# Fitting a helical minibinder to a Calx-beta domain-containing protein

How can a helix grip beta strands that mix greasy side chains with tyrosine hydroxyls and a charged arginine? Covering nonpolar surface is usually rewarded, but polar groups stripped of water need new partners. A 66-residue minibinder faces this problem on a Calx-beta domain-containing protein from a Xanthomonadales bacterium. All structures and outcomes here are computed, and none has been checked by experiment.

Target sequence: MILRVLTLALTFGGAMLLSSPPLPAQTASFQYDEFGRLTRAEYPRYRVEYQYDANGNLTHRTITSLSSELQFALADVSVTENAGNLTIEVNRSGTTPSDIGVDYRFADLTATNGQDYVGVDGSLSWPGNDPSSRTISIAILADQLPESAEQFTLTLSNPTGGAELGPVTTVTVTILNVDEQIFGNGFED

Starting binder: KKFTREELEKLLTEFFNQNPDLSPDEKLEAFDKYANEVLKDIEDSAERAKAMNEMFEIFLEKLPDQ

Folding the sequences together gives this model.
Amino acid sequence: MILRVLTLALTFGGAMLLSSPPLPAQTASFQYDEFGRLTRAEYPRYRVEYQYDANGNLTHRTITSLSSELQFALADVSVTENAGNLTIEVNRSGTTPSDIGVDYRFADLTATNGQDYVGVDGSLSWPGNDPSSRTISIAILADQLPESAEQFTLTLSNPTGGAELGPVTTVTVTILNVDEQIFGNGFED
Amino acid sequence: KKFTREELEKLLTEFFNQNPDLSPDEKLEAFDKYANEVLKDIEDSAERAKAMNEMFEIFLEKLPDQ
């Protein structure tokens, strides 16, 4: 068995090392109680929990579908036209063992992609068990025109890996004119 | 009674053949009932839980990708 694999390795030039050792069919983690009894099995999309009474009888088996929610941190973001760059945060909640992802798309309102900002549609991904946020960087272009604030949107779609979209699936970005600042104390009407 | 992995795989193949049109959530519910029935005569709770979990792993391997 091992010897036959080594004999074929010359033909594949390390291709026999195809994902060796073989990956389990599912990535899994297990928990046991102090008596060595299985209490939890966790997989990318599911968790199974086992409960026992004081006499050691299995009393419950619970299968839970695991999902993450993905959404923008804020529904509305403002940036001045001279900021150069804006980052938009996408949060993951309900961290799971699944690899997950989501697409994002820009849409113009009064701002124009390529003139007022540079936005490139794309995707975000998280490996399993990674609770961290992701960010999308957006170049903000100073156009030097004396105009009112301009806006565009960024929308999440097509979640993968069992992820779901949370309530904030669209962020509206407002690009403010540099001259629109208001002084605090001492401001005159 | 202790099931071999091969025996459990045959049982799960039969399960999927009998339930081809169910959604993944419906298959999960049907699987839960099937596994409880198949394994009901394993008297030791810890052994029954291990067998149930092994069946579940095979179920996940055979579940179509979404």

At the start, the binder's third helix lays A49, F56 and L60 across target Y50, V48, Y43 and Y46, while D32 and N36 on its second helix meet target R61. Each mutant is built on the running best and compared with it. Residues belong to the binder unless marked as the target's.

## Mutant 1

R48->S with F56->A gives a large predicted loss. R48 only grazes target L58, whereas F56 nestles among target Y43, Y46, V48 and I63. The mutant has no reliable pose, but emptying that hydrophobic patch is the likelier cause.

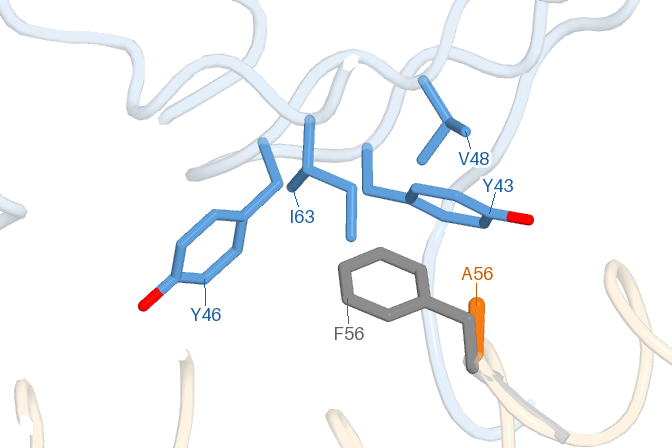
F56->A, overlaid on the earlier pose, with the old side chain gray, the new one orange and target Y43, Y46, V48 and I63 blue. These views use one predicted model apiece and draw its polar contacts as dashes; the text goes by what most predictions agree on, which may be fewer bonds.

## Mutant 2

With A35->L, F56->I, E57->Y and L60->M, computed binding goes down. The original F56, E57 and L60 all touch target Y43, with E57 also hydrogen bonding to it. Disturbing that cluster may be costly, though the new arrangement is uncertain.

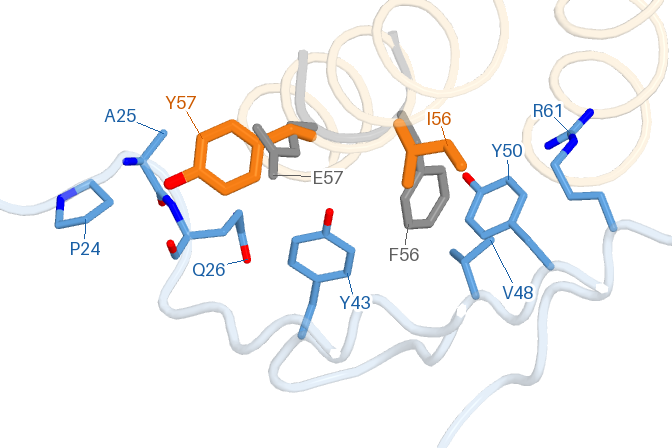
E57->Y and F56->I, overlaid on the earlier pose, near target Y43, V48 and Y50.

## Mutant 3

N36->D and A49->V bring a large predicted gain. A hydrogen bond to target R61 becomes a salt bridge, and valine reaches target L38 and L58 as well as Y50, which alanine already touches. Charge pairing and fuller packing may both help, although N53 loses its hydrogen bond to target Y43. Both changes enter the running best.

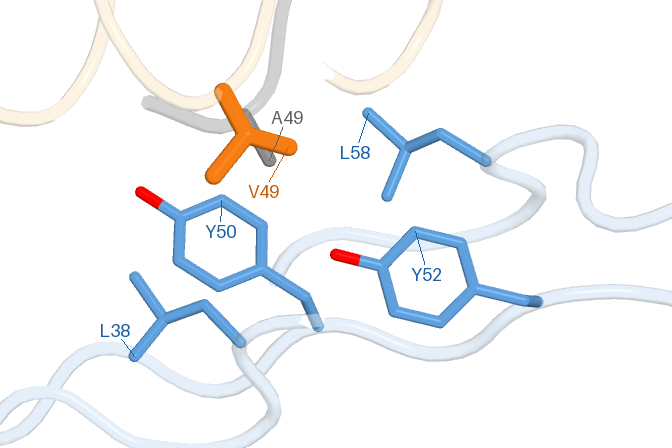
A49->V among target L38, Y50, Y52 and L58.

## Mutant 4

The pair F56->Q and D65->Y is computed to be strongly unfavorable, and cannot be placed with confidence. D65 merely brushes target R45, so suspicion falls on putting a polar amide where the phenyl ring covers nonpolar surface.

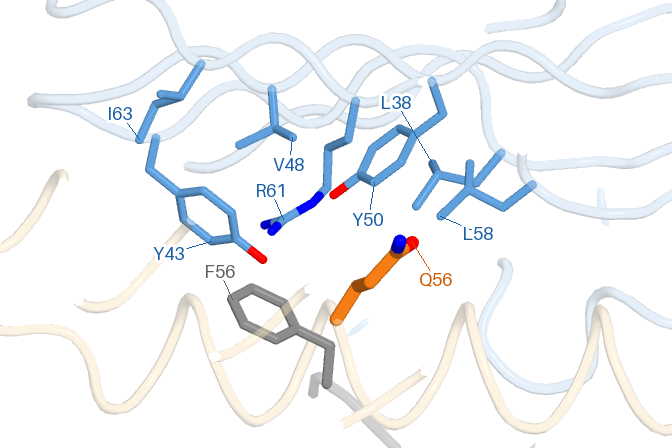
F56->Q with target Y43, V48, Y50 and I63.

## Mutant 5

Combining E54->D, F56->Y, L63->H and D65->E sends computed binding sharply down. F56 and L63 both rest against target Y46, and their replacements are more polar. That may matter, but no dependable pose shows it.

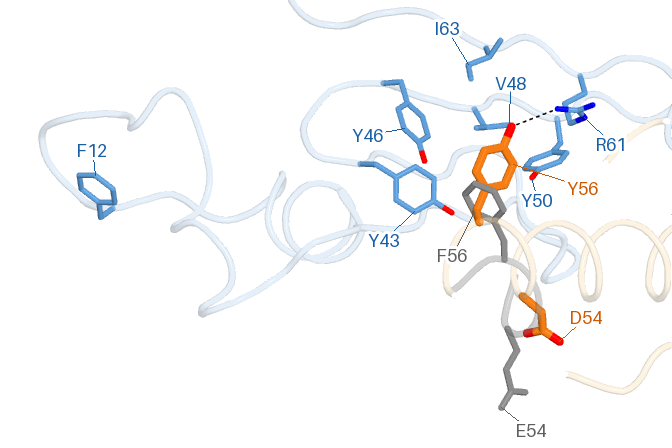
F56->Y and E54->D with target Y43, Y46, V48 and I63.

## Mutant 6

R5->Y and V49->S produce a large predicted loss. Position 5 has no lasting target contact in either form. Serine only skims target L38 and Y50, the binder shifts, and N53 loses its hydrogen bond to target Y50. Valine's nonpolar bulk appears to help seat the helix.

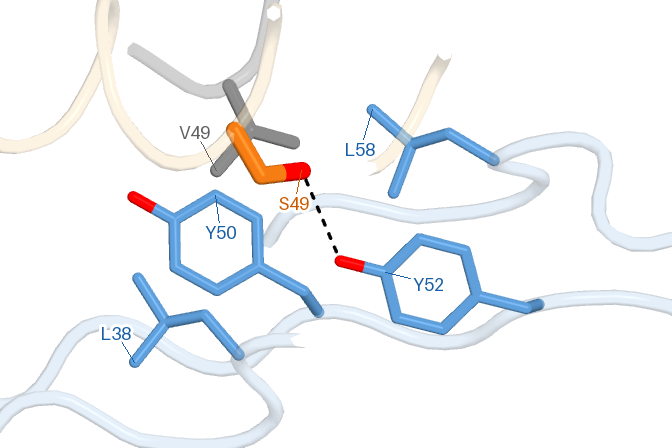
V49->S beside target L38, Y50, Y52 and L58.

## Mutant 7

Together, D36->G, F56->K, E57->Y and Q66->G are computed to be very unfavorable. They remove side chains that bond to target R61, Y43 and Q26, and trade a well-packed ring for a charge. With the pose unresolved, the blame cannot be divided.

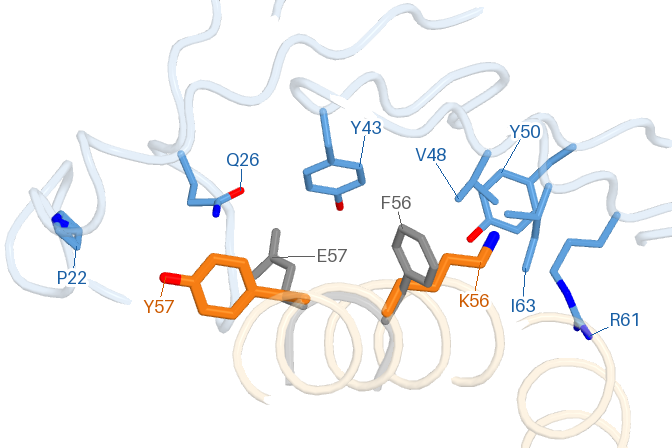
F56->K and E57->Y, overlaid on the earlier pose, near target Q26, Y43 and V48.

## Mutant 8

With S23->N, M52->F, N53->E and I58->V, computed binding goes up. In a shifted pose, E53 hydrogen bonds to target Y43 as well as Y50, plausibly because a carboxylate is a good acceptor for tyrosine hydroxyls. F52 keeps methionine's contacts with target R61 and I63 while exchanging target Y50 for V48. N23 gains a hydrogen bond to the backbone of target P131, and V58 stays off the interface. No change is isolated, and all four are carried forward.

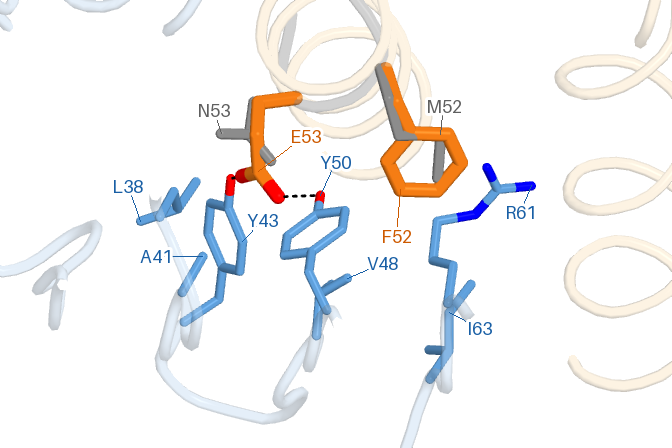
N53->E and M52->F, with the old binder overlaid on the new pose, near target Y43, V48, Y50 and R61.

## Mutant 9

E54->D and E61->D leave computed binding about level. E54 just grazes target T11, and neither E61 nor the aspartates hold a steady contact, so little seems at stake. The running best stays.

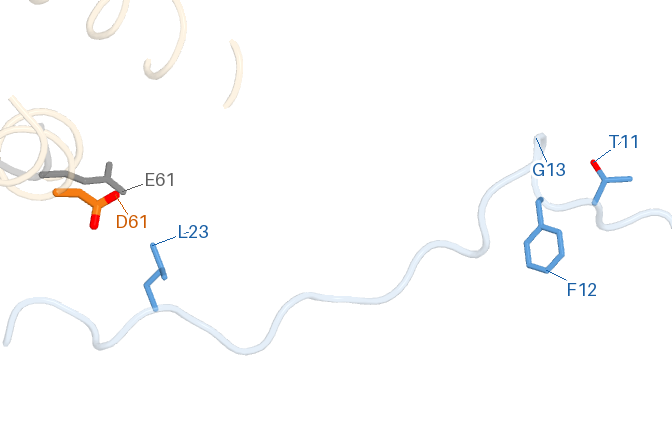
E61->D with target T11, F12, G13 and L23.

## Mutant 10

E53->Q plus F56->Y yields a predicted loss. Glutamine keeps the hydrogen bonds to target Y43 and Y50 but stops packing against the former, and Y56 loses contact with target Y46. Weaker bonds from a neutral amide or an awkward extra hydroxyl could be responsible.

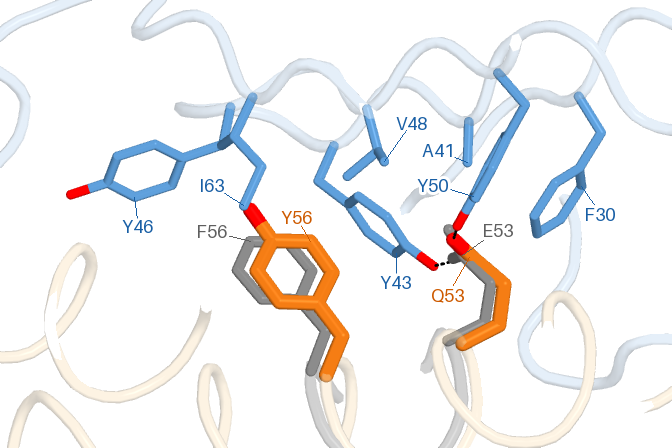
E53->Q and F56->Y among target Y43, Y46, V48 and Y50.

## Mutant 11

E54->R and E61->P are computed to be roughly neutral, and are not kept. Neither new residue engages the target. Proline usually disrupts helices, but may be tolerated this near the end of one.

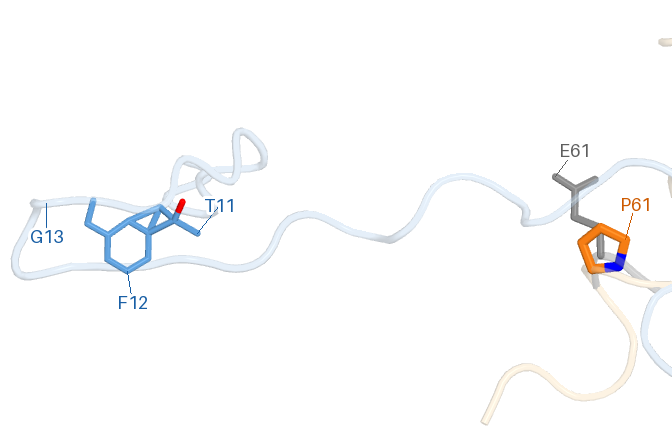
E61->P with target T11, F12 and G13.

## Mutant 12

R48->S, E53->W, E54->R and L60->N lower computed binding. The binder shifts, and W53 leans on target F30, giving up the hydrogen bonds to target Y43 and Y50. N60 hardly reaches target Y46, whereas leucine covers both it and target Y43. Either loss could explain the result.

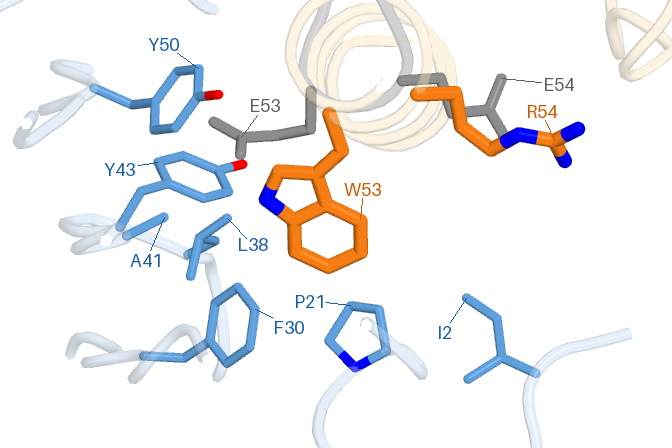
E53->W and E54->R with target F30, L38, Y43 and Y50.

## Mutant 13

F52->E with E57->F causes a large predicted loss and leaves no trustworthy pose. F52 lies against target V48, R61 and I63, and E57 against target Y43. Despite the nearby arginine, glutamate probably substitutes poorly for the ring's nonpolar face.

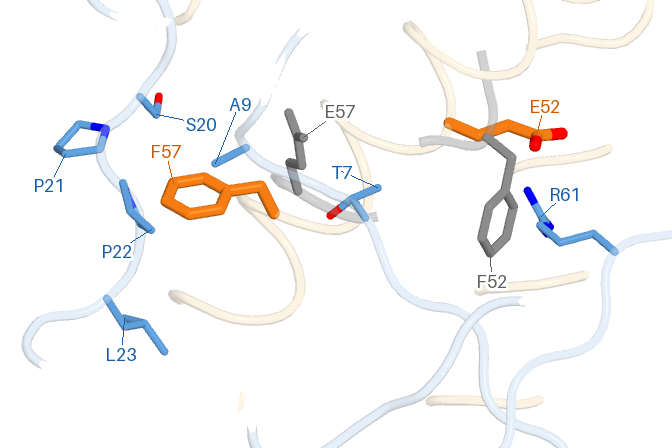
E57->F and F52->E with target P21, P22, L23 and R61.

## Mutant 14

After E54->K and E57->S, computed binding is essentially unchanged, and the running best stands. K54 finds no steady partner, while S57 trades packing on target Y43 for a faint touch of target Q26. That packing looks dispensable here.

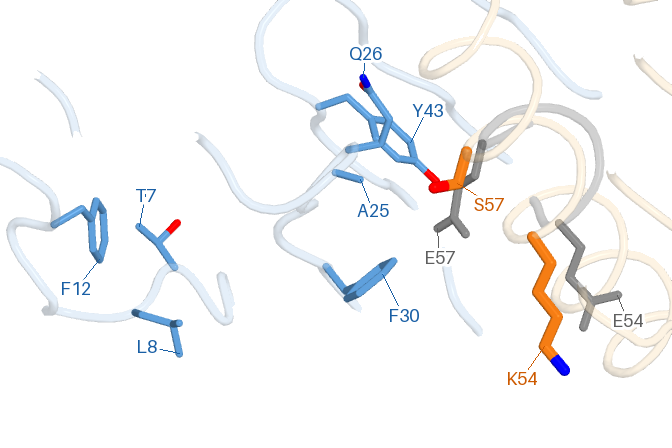
E57->S and E54->K with target A25, Q26, F30 and Y43.

## Mutant 15

R5->K and L63->M make little predicted difference and are not adopted. Position 5 remains off the interface, and M63 gives up only glancing contacts with target Y46 and S93. The binder shifts and E57 leaves target Y43, again at no evident cost.

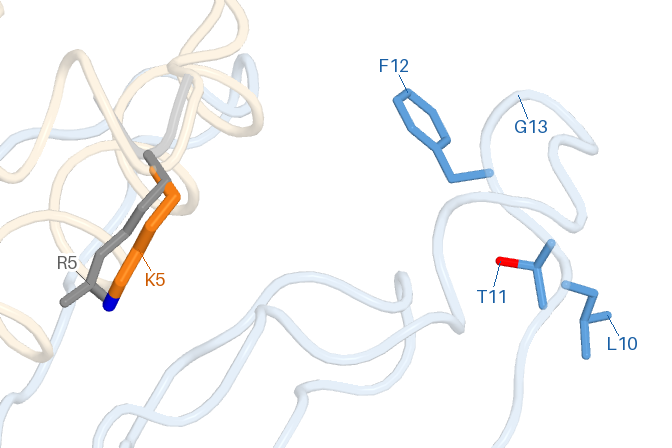
R5->K with target L10, T11, F12 and G13.

## Mutant 16

With A35->I and F52->L, computed binding falls steeply. Position 35 still only brushes target R61, but L52 loses target V48 and I63 while picking up target Y50. The binder moves, costing S45 its packing on target N57 and L58, and E53 its hydrogen bond to target Y43. Leucine's branched shape may fit poorly, though I35 could contribute.

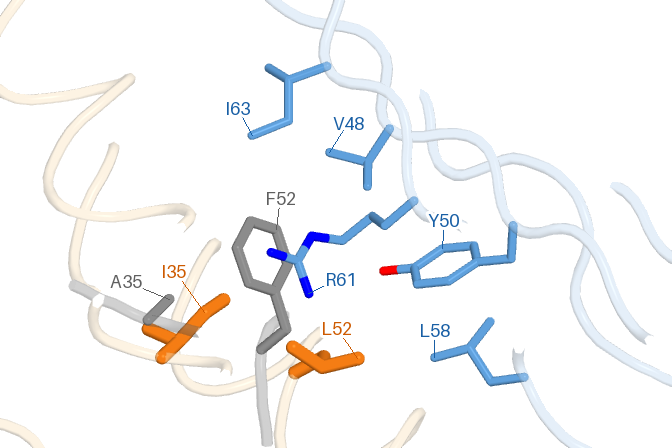
F52->L and A35->I near target V48, Y50, R61 and I63.

## Mutant 17

K50->R and P64->A are computed to be favorable, and both are kept. The pose shifts, but neither position steadily touches the target before or after, so their contacts do not explain the gain. Replacing proline might stabilize the end of the third helix.

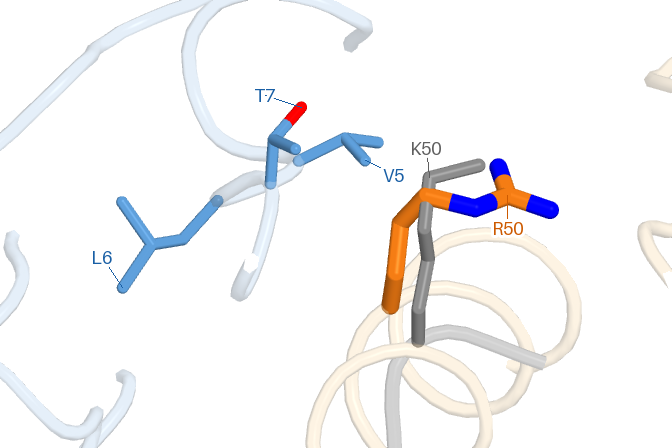
K50->R with target V5, L6 and T7.

## What this target wants

Mutant 17 is the best design overall, with a confidently modelled interface and a large predicted gain over the start. It carries S23->N, N36->D, A49->V, K50->R, M52->F, N53->E, I58->V and P64->A.

Final binder: KKFTREELEKLLTEFFNQNPDLNPDEKLEAFDKYADEVLKDIEDSAERVRAFEEMFEVFLEKLADQ

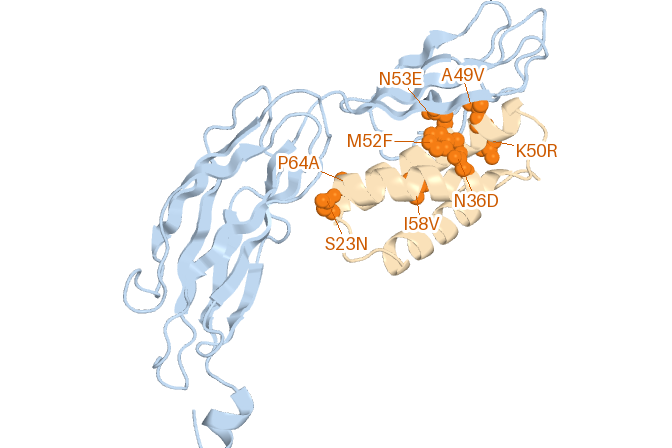
The final complex, with the target pale blue, the binder pale orange and side chains that differ from the start as orange spheres.

The predictions favor a nonpolar stripe along the third helix: valine at 49 against target L38, Y50 and L58, phenylalanines at 52 and 56 over target V48 and I63, and leucine at 60 on target Y43 and Y46. Within that stripe, they favor glutamate at 53 to accept hydrogen bonds from target Y43 and Y50. Alongside it, D32 and D36 pair with target R61, and L28 covers target Y46 and I63. At the edges, N23, D25 and S45 hydrogen bond to the backbone of target loops.

Positions 54, 57 and 61 appear more forgiving. The predictions argue against serine at 49, glutamate or leucine at 52, tryptophan at 53 and, most consistently, replacing F56, even with tyrosine. Because every mutant combines changes, these preferences are inferences, but together they point toward closely fitted nonpolar side chains, with acidic ones placed where the target offers hydroxyls or a positive charge.